The target is an alphaproteobacterial peptidase S26 domain-containing protein: MAWKVFRISGSSMYPTVNDGDFILAKNYKTTPTQGSVAVIQHPSLGVLIKRITSTSKPQTFVTRGDNNISLDSSTVGLVSDKEIKYQAIWRLSPQGISKLQIC

The starting binder is a nanobody: QVQLVESGGGLVQAGGSLRLSCGASGTINEIVMMGWYRQASGKQRELVASILDEDNTMYADSVKGRFTISRDNAKNTVYLQMNSLKPEDTAVYYCKAVELIGDDLIQYWGQGTQVTVSS

The two are predicted to dock like this:
């Protein structure tokens, strides 16, 4: 199982990650985890990093940033487990290394 | 287990240059990041630069354009080229390495090397 590195751009996940941080991410073992930070291959917006929340529909998720000024699901739309590629697990920042929490 | 050995520190006049080196040794799996932090007397330790690979580097704003971090993965060695040095760059410089073992990240620190920039 290979780890992937992604550089964070923008503020939608502030304060969980900041612009310019790196994350280490790897494939979900099974169904994407409720409340995890996900790397999403969006069909029109490209690669996004967002927190995911399950819905009443199987294998369908809404996305959100971690602050009140981020894009919401109405802008990004619903995503499926097909677009959800990796779970972000480690944050690498100037202050150090921390594990991303599942909320 | 990983041990970090720093070299290249010393005394230099303002405007001068130094190159720091840090080699990792011991039983090494995968070092995913190396970097340099510094601590001036009475100050908190701060990031100077870190590197995952040639395309993924991080610099403190105060050193951008003057310092260059590079890494030799075959030797598990990180370098910091410090140009246009200023008295405020005076600090103990610490090497840091981050090793990936399974799903865990392990952090290692060197003992530090003194850099002193005189006016």
């Amino acid at each position: 199982m290979a780890w992937k590195v992604f550089r964070i751009s923008g503020s939608s996940m502030y304060p969980t990650v900041n612009d310019g941080d790196f994350i280490l991410a790897k494939n979900y073992k099974t169904t994407p985890t409720q409340g995890s930070v996900a790397v999403i291959q969006h069909p029109s917006l490209g690669v996004l990093i967002k927190r995911i929340t399950s819905t009443s529909k199987p294998q369908t998720f809404v996305t959100r940033g971690d602050n009140n000024i981020s894009l919401d699901s109405s802008t990004v739309g619903l995503v499926s487990d097909k677009e959800i590629k990796y779970q972000a697990i480690w944050r690498l920042s100037p202050q150090g290394i921390s594990k991303l929490q599942i909320c | 287990q990983v041990q970090l050995v720093e070299s290249g520190g010393g005394l230099v006049q303002a405007g001068g240059s130094l190159r720091l080196s840090c080699g990792a040794s011991g039983t090494i799996n995968e070092i995913v990041m190396m970097g340099w932090y510094r601590q001036a007397s009475g100050k908190q330790r701060e990031l100077v630069a870190s590197i995952l690979d040639e395309d993924n580097t991080m610099y403190a704003d105060s050193v951008k354009g003057r310092f260059t971090i590079s890494r030799d993965n075959a030797k598990n060695t990180v370098y910091l080229q410090m140009n246009s040095l200023k008295p405020e760059d005076t600090a103990v410089y610490y090497c840091k390495a981050v090793e990936l073992i399974g799903d865990d990240l392990i952090q290692y620190w060197g003992q530090g090397t003194q850099v002193t920039v005189s006016s």

The site is largely hydrophobic. Target strands supply Val5, Phe22, Leu24, Lys26, Trp90, Leu92 and Ile97, while loops supply Trp3 and Ser93 through Gly96. The nanobody meets it with all three CDR loops and part of its framework. Numbering is sequential along each chain, not by an antibody scheme.

Every structure and outcome here comes from computation, with no assay behind it. Each candidate is compared with the parent sequence, the best design so far.

## Candidate 1

What does Leu52→His/Gln107→Leu do? The candidate is predicted to bind worse. In the parent sequence, CDR2's Leu52 rests against target Val5 and Phe22, and CDR3's Gln107 against target Ile97. Polar histidine may suit that greasy patch poorly, but the candidate cannot be placed reliably, and either substitution could be responsible.

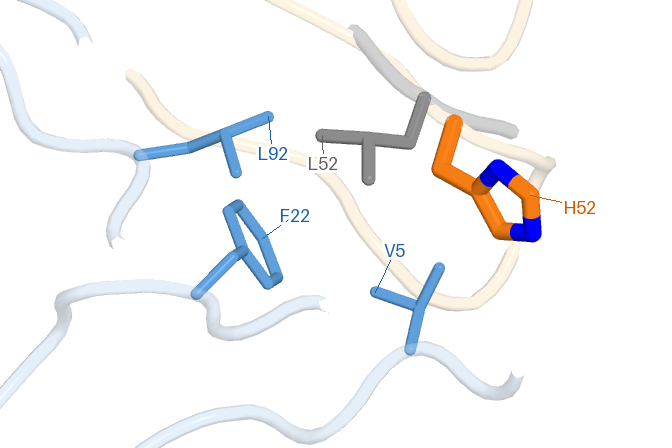
Leu52→His near target Val5, Phe22 and Leu92, with the old side chain gray, the new one orange and target residues blue. Each close-up shows one of several predicted models, with close polar atoms joined by dashes; the description keeps to bonds found in a majority of the models.

## Candidate 2

How does Leu100→Thr/Asp103→Thr fare in CDR3? It is a poorer predicted binder. Thr100 still meets target Trp3, and Leu52 gains target Leu92. Thr103 keeps the backbone hydrogen bond to target Trp90 but loses aspartate's contact with Trp3 and salt bridge to Lys26. Removing the negative charge is a plausible cost.

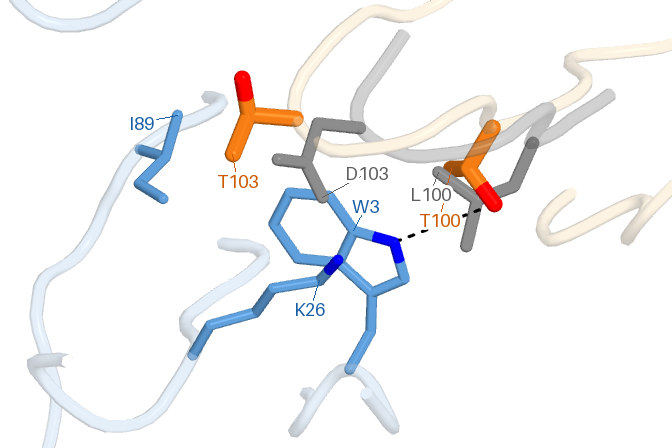
Asp103→Thr and Leu100→Thr with target Trp3, Lys26 and Ile89.

## Candidate 3

What follows from Asn56→Phe/Leu100→Phe? Predicted binding is far weaker. CDR2's Asn56 lies against target Phe22, and Leu100 against target Trp3. Aromatic rings can stack well, but the added bulk may not fit here. With no dependable model of the complex, that remains a guess.

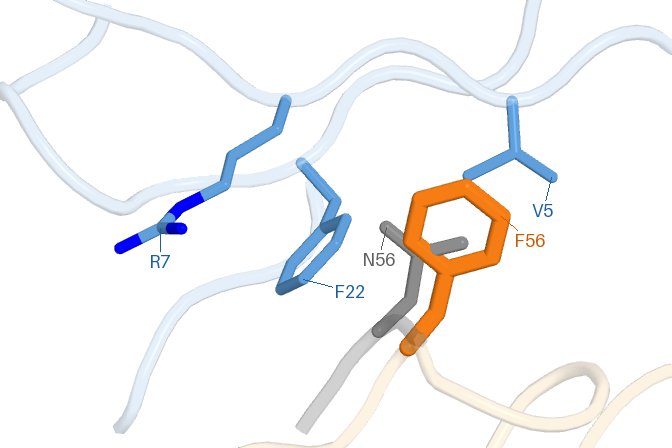
Asn56→Phe beside target Val5, Arg7 and Phe22.

## Candidate 4

And Met33→Lys/Leu100→Ile? This pair is far inferior by the score. CDR1's Met33 touches target Leu92, where lysine would bring a positive charge, and isoleucine moves the branch point of the side chain facing target Trp3. The candidate's position is too uncertain to show which matters.

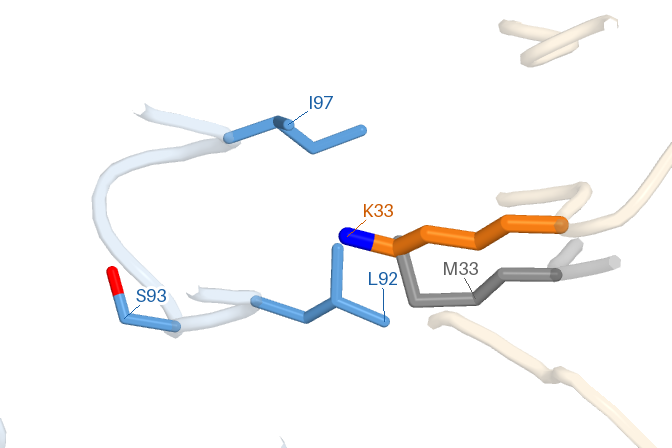
Met33→Lys near target Leu92, Ser93 and Ile97.

## Candidate 5

What happens with Met33→Ile/Leu105→Trp? The nanobody is predicted to bind much more weakly. CDR3's Leu105 normally nestles among target Leu24, Trp90 and Ile97. Tryptophan may be too large there, or isoleucine may fit target Leu92 less well than flexible methionine. No trustworthy arrangement emerges to settle it.

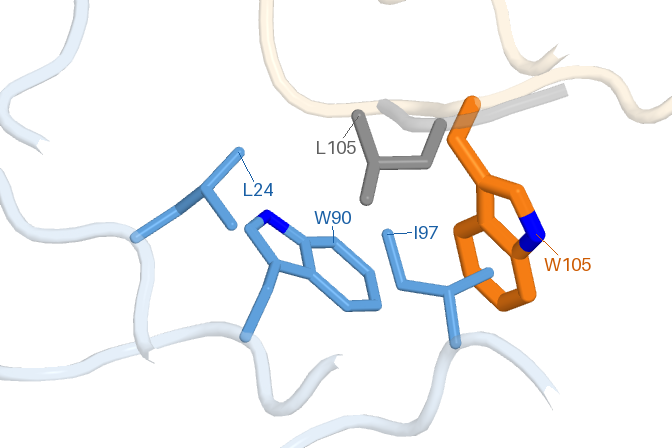
Leu105→Trp among target Leu24, Trp90 and Ile97.

## Candidate 6

Where does Leu52→Thr/Asp103→Ser lead? It gives a much poorer predicted binder. Threonine offers less hydrophobic surface to target Val5 and Phe22, and serine cannot form a salt bridge with target Lys26. Both could contribute, although the model finds no convincing placement.

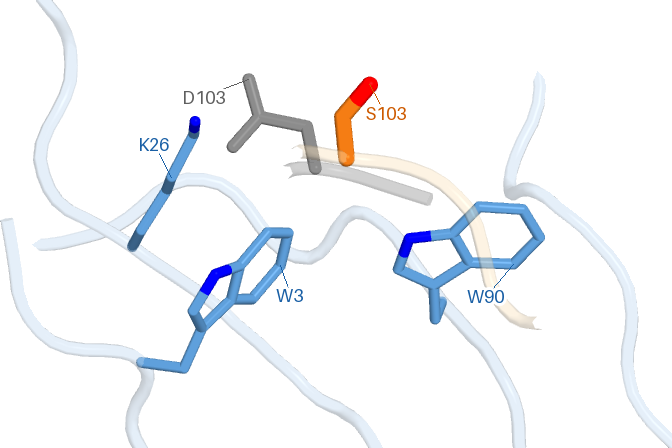
Asp103→Ser, laid onto the earlier design's pose, with target Trp3, Lys26 and Trp90.

## Candidate 7

What does Met33→Glu/Leu105→Tyr do? The candidate is predicted to bind better and becomes the parent sequence. Glu33 keeps the contact with target Leu92, presumably through its carbon stem. Tyr105 holds target Trp90 and Ile97 but gives up Leu24, which binder Val32 now meets. Binder Leu100 gains target Trp90, while Asp103 loses its links to Trp3, Lys26 and Trp90. These trades do not clearly explain the improvement.

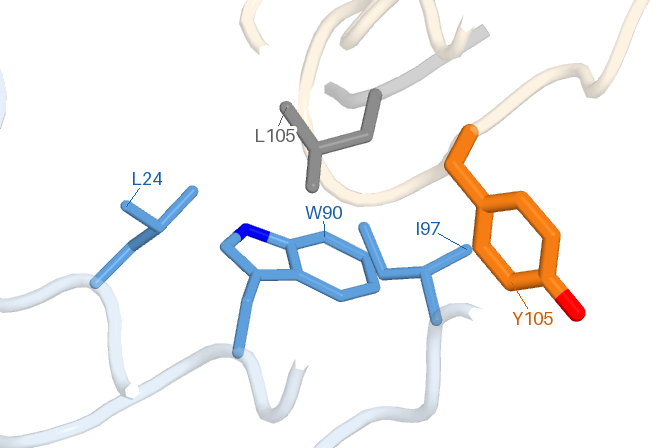
Leu105→Tyr among target Leu24, Trp90 and Ile97.

## Candidate 8

How does Thr57→Asp/Asp104→Glu compare? It is predicted to bind far worse. CDR2's Thr57 makes a backbone hydrogen bond to target Arg7, and CDR3's Asp104 only grazes target Trp90. An acid near arginine might seem attractive, but a backbone bond needs no side-chain charge. The complex cannot be modelled with confidence, leaving the drop unexplained.

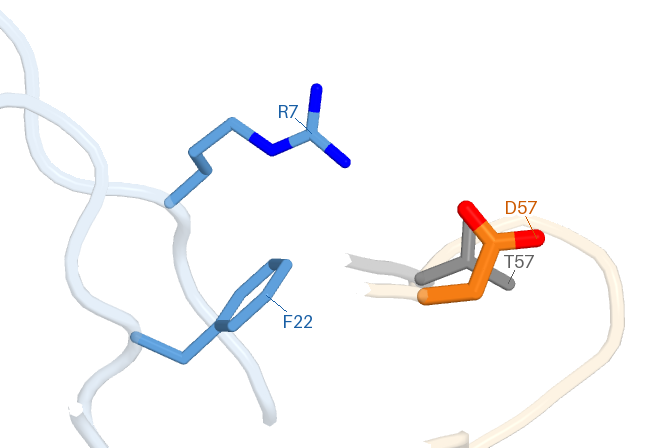
Thr57→Asp near target Arg7 and Phe22.

## Candidate 9

What comes of Leu52→Pro/Tyr105→Phe? The result is far inferior by the score. Phenylalanine removes only a hydroxyl from the ring facing target Trp90 and Ile97. Proline replaces the leucine against target Val5 and Phe22 and constrains the CDR2 backbone. That makes proline the likelier cause, though there is no reliable structure to inspect.

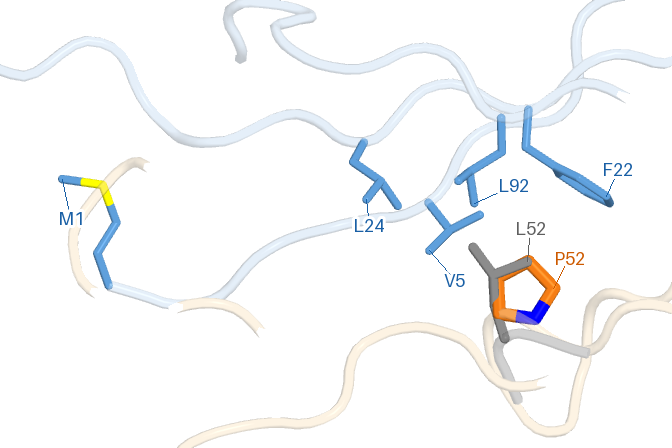
Leu52→Pro with target Met1, Val5, Phe22, Leu24 and Leu92.

## Candidate 10

What about Asn29→Ser/Asp53→Leu? This candidate is predicted to bind more tightly, and both substitutions carry forward. Position 29 in CDR1 has no consistent target contact before or after. In CDR2, Asp53 brushes target Val5, whereas Leu53 lightly touches Trp3, Val5 and Leu24. Removing a charge beside this hydrophobic patch probably helps, even though three binder–target contacts disappear: Leu52 with Val5, Thr57's bond to Arg7, and Met58 with Pro94.

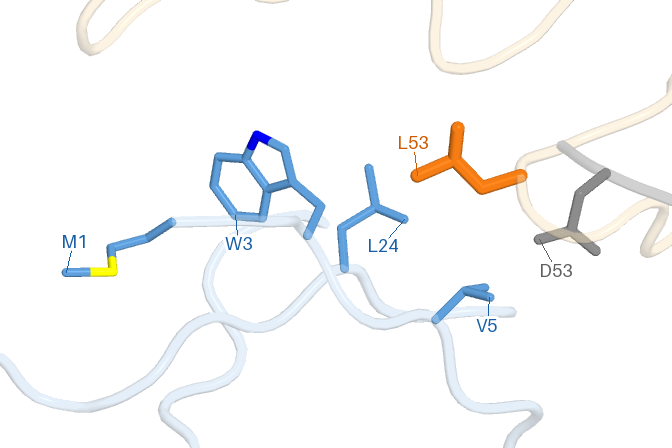
Asp53→Leu near target Met1, Trp3, Val5 and Leu24.

## Candidate 11

How does Tyr105→Leu/Gln107→Glu turn out? It is a better predicted binder and becomes the parent sequence. The restored Leu105 reaches target Leu24 as well as Trp90 and Ile97, and Glu107 keeps glutamine's contact with Ile97. Binder Asp103 regains target Trp3 and the Lys26 salt bridge, and Met58 regains Pro94. Binder Val32 and Leu100 release target Leu24 and Trp90, respectively. Leucine may let CDR3 settle more favorably, but its effect cannot be separated from glutamate's.

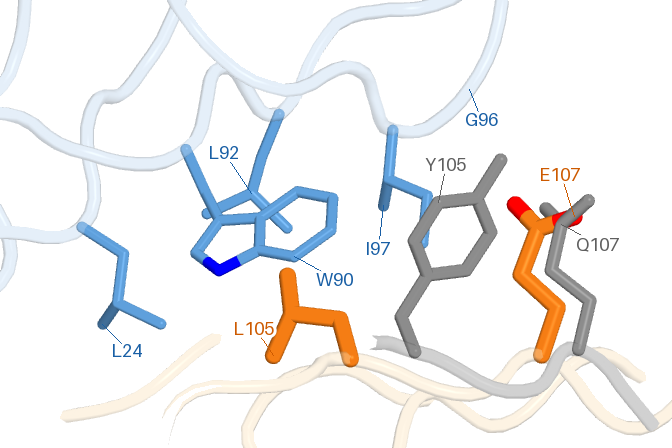
Tyr105→Leu and Gln107→Glu with target Leu24, Trp90, Leu92, Gly96 and Ile97.

## Candidate 12

What does Leu100→Thr/Leu105→Ala change? Predicted binding is about the same, so the parent sequence stays. Ala105 retains only target Trp90, while Thr100 keeps its contact with target Trp3 and adds a hydrogen bond to it. On the binder, Val32 gains target Leu24, Leu53 presses closer to Trp3, and Gly102 makes a backbone bond to Lys26. These gains may offset the smaller side chain and the lost Met58–Pro94 and Asp103–Trp3 contacts.

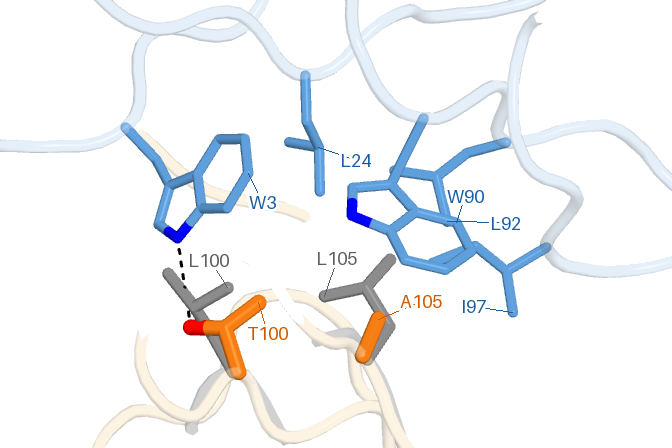
Leu105→Ala and Leu100→Thr with target Trp3, Leu24, Trp90, Leu92 and Ile97.

## Candidate 13

And Asp104→Asn/Leu105→Val? The pair is predicted to bind more weakly. Asn104 loses aspartate's faint touch on target Trp90, and Val105 keeps Trp90 and Ile97 but not Leu24. Binder Val32 picks up target Leu24 and Glu54 picks up Val5, but Met58 loses Pro94, and Asp103 loses Trp3 and its bond to Trp90. Since alanine is tolerated at 105 in the previous candidate, size alone seems an unlikely explanation.

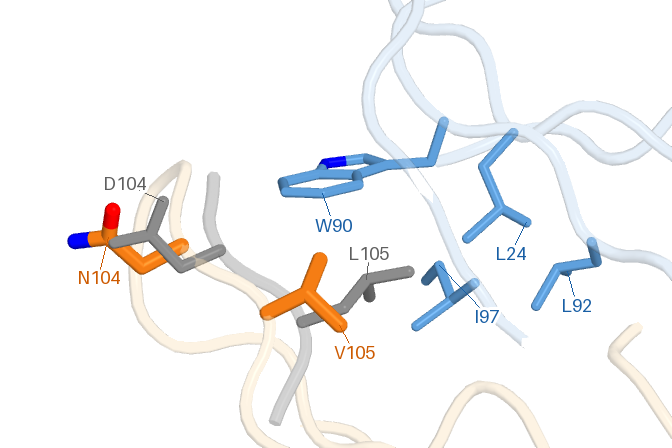
Leu105→Val and Asp104→Asn with target Leu24, Trp90, Leu92 and Ile97.

## Candidate 14

What is the effect of Leu52→Val/Leu105→Phe? It is roughly level by the score and is not kept. Val52 preserves leucine's current contacts, target Phe22 and Leu92. Phe105 behaves like tyrosine: it holds target Trp90 and Ile97 and leaves Leu24, while binder Asp103 loses its three target links. Binder Val32 and Leu53 cover target Leu24 and Asn56 gains Val5, perhaps compensating. This tolerance of phenylalanine strengthens the case against proline in candidate 9.

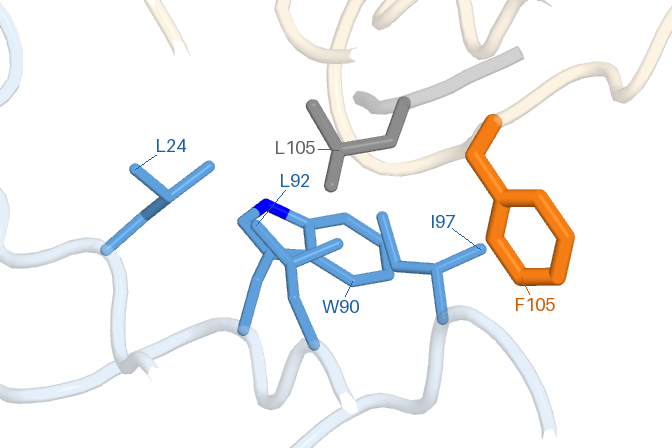
Leu105→Phe among target Leu24, Trp90, Leu92 and Ile97.

## Candidate 15

How does Thr57→Ala/Asp103→Ser fare? It is inferior by the score. Position 57 skims target Phe22 both before and after. Ser103 keeps target Trp3 and the backbone bond to Trp90, but the salt bridge to Lys26 becomes an ordinary hydrogen bond. With little else changing, the lost charge is the likeliest explanation.

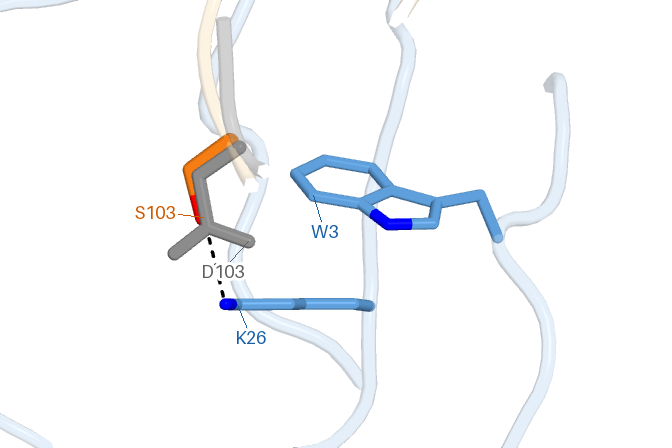
Asp103→Ser with target Trp3 and Lys26.

## Candidate 16

What does Asp104→His/Leu105→Ile do? The candidate is predicted to bind much worse. His104 has no lasting target contact, and Ile105 keeps target Trp90 and Ile97 but loses Leu24. Binder Val32, Leu53 and Glu54 gain target Leu24, Trp3 and Val5, respectively. However, framework Tyr37 loses its hydrogen bond to target Pro94's backbone, Met58 leaves Pro94, and Leu52 leaves Leu92. An altered CDR3 shape may shift the whole nanobody.

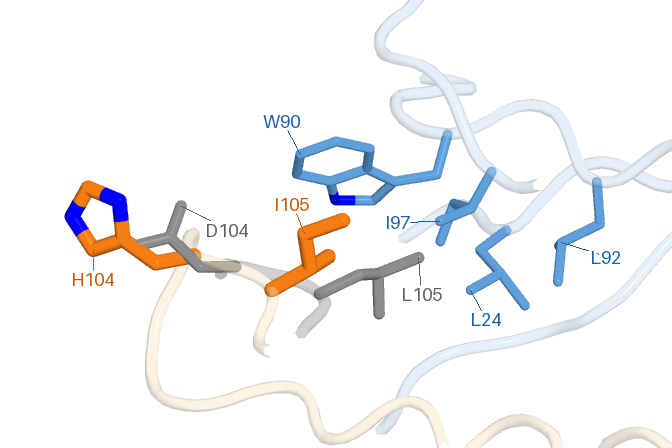
Leu105→Ile and Asp104→His with target Leu24, Trp90, Leu92 and Ile97.

## What this target wants

The best design overall is candidate 11: QVQLVESGGGLVQAGGSLRLSCGASGTISEIVEMGWYRQASGKQRELVASILLEDNTMYADSVKGRFTISRDNAKNTVYLQMNSLKPEDTAVYYCKAVELIGDDLIEYWGQGTQVTVSS

It carries Asn29→Ser/Met33→Glu/Asp53→Leu/Gln107→Glu. It is predicted to bind far better than the start, and its interface is modelled with confidence.

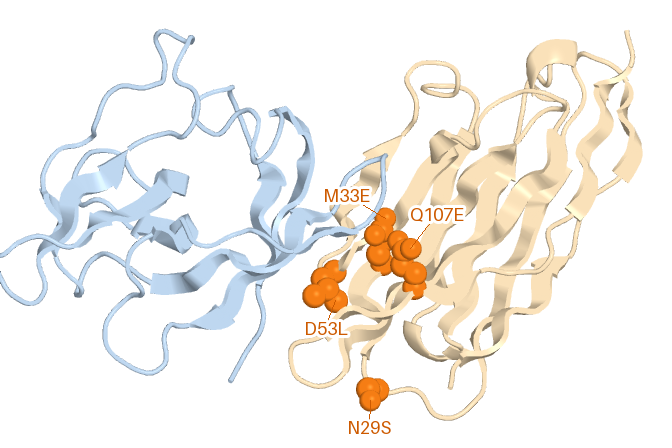
The final complex, with the target pale blue, the binder pale orange and side chains that differ from the start as orange spheres.

The predictions favor hydrophobic cover from CDR2: Leu52 or Val52 against target Phe22 and Leu92, Leu53 against Val5, and Met58 across Phe22, Ser93 and Pro94. Binder Asn56 also meets Phe22, and framework Tyr37 and Leu47 hold Pro94. Binder Glu33 and Glu107 are accommodated beside target Leu92 and Ile97, though neither is tested alone.

In CDR3, Val98 meets target Ile97, and leucine or threonine at 100 meets Trp3. Leu105 spans target Leu24, Trp90 and Ile97, although tyrosine, phenylalanine and alanine can serve in some combinations. Aspartate is favored at 103, facing target Lys26, even though some well-scoring candidates lack that salt bridge. Asp104 is also worth keeping, since every candidate replacing it is a poorer predicted binder.

The predictions discourage polar residues or proline at binder position 52, neutral residues at 103, and tryptophan, valine or isoleucine at 105. Lys33, Ile33, Phe56, Asp57, Ala57, Phe100, Ile100 and Leu107 likewise appear only in poorer candidates. Because substitutions always come in pairs, each of these cautions is an inference.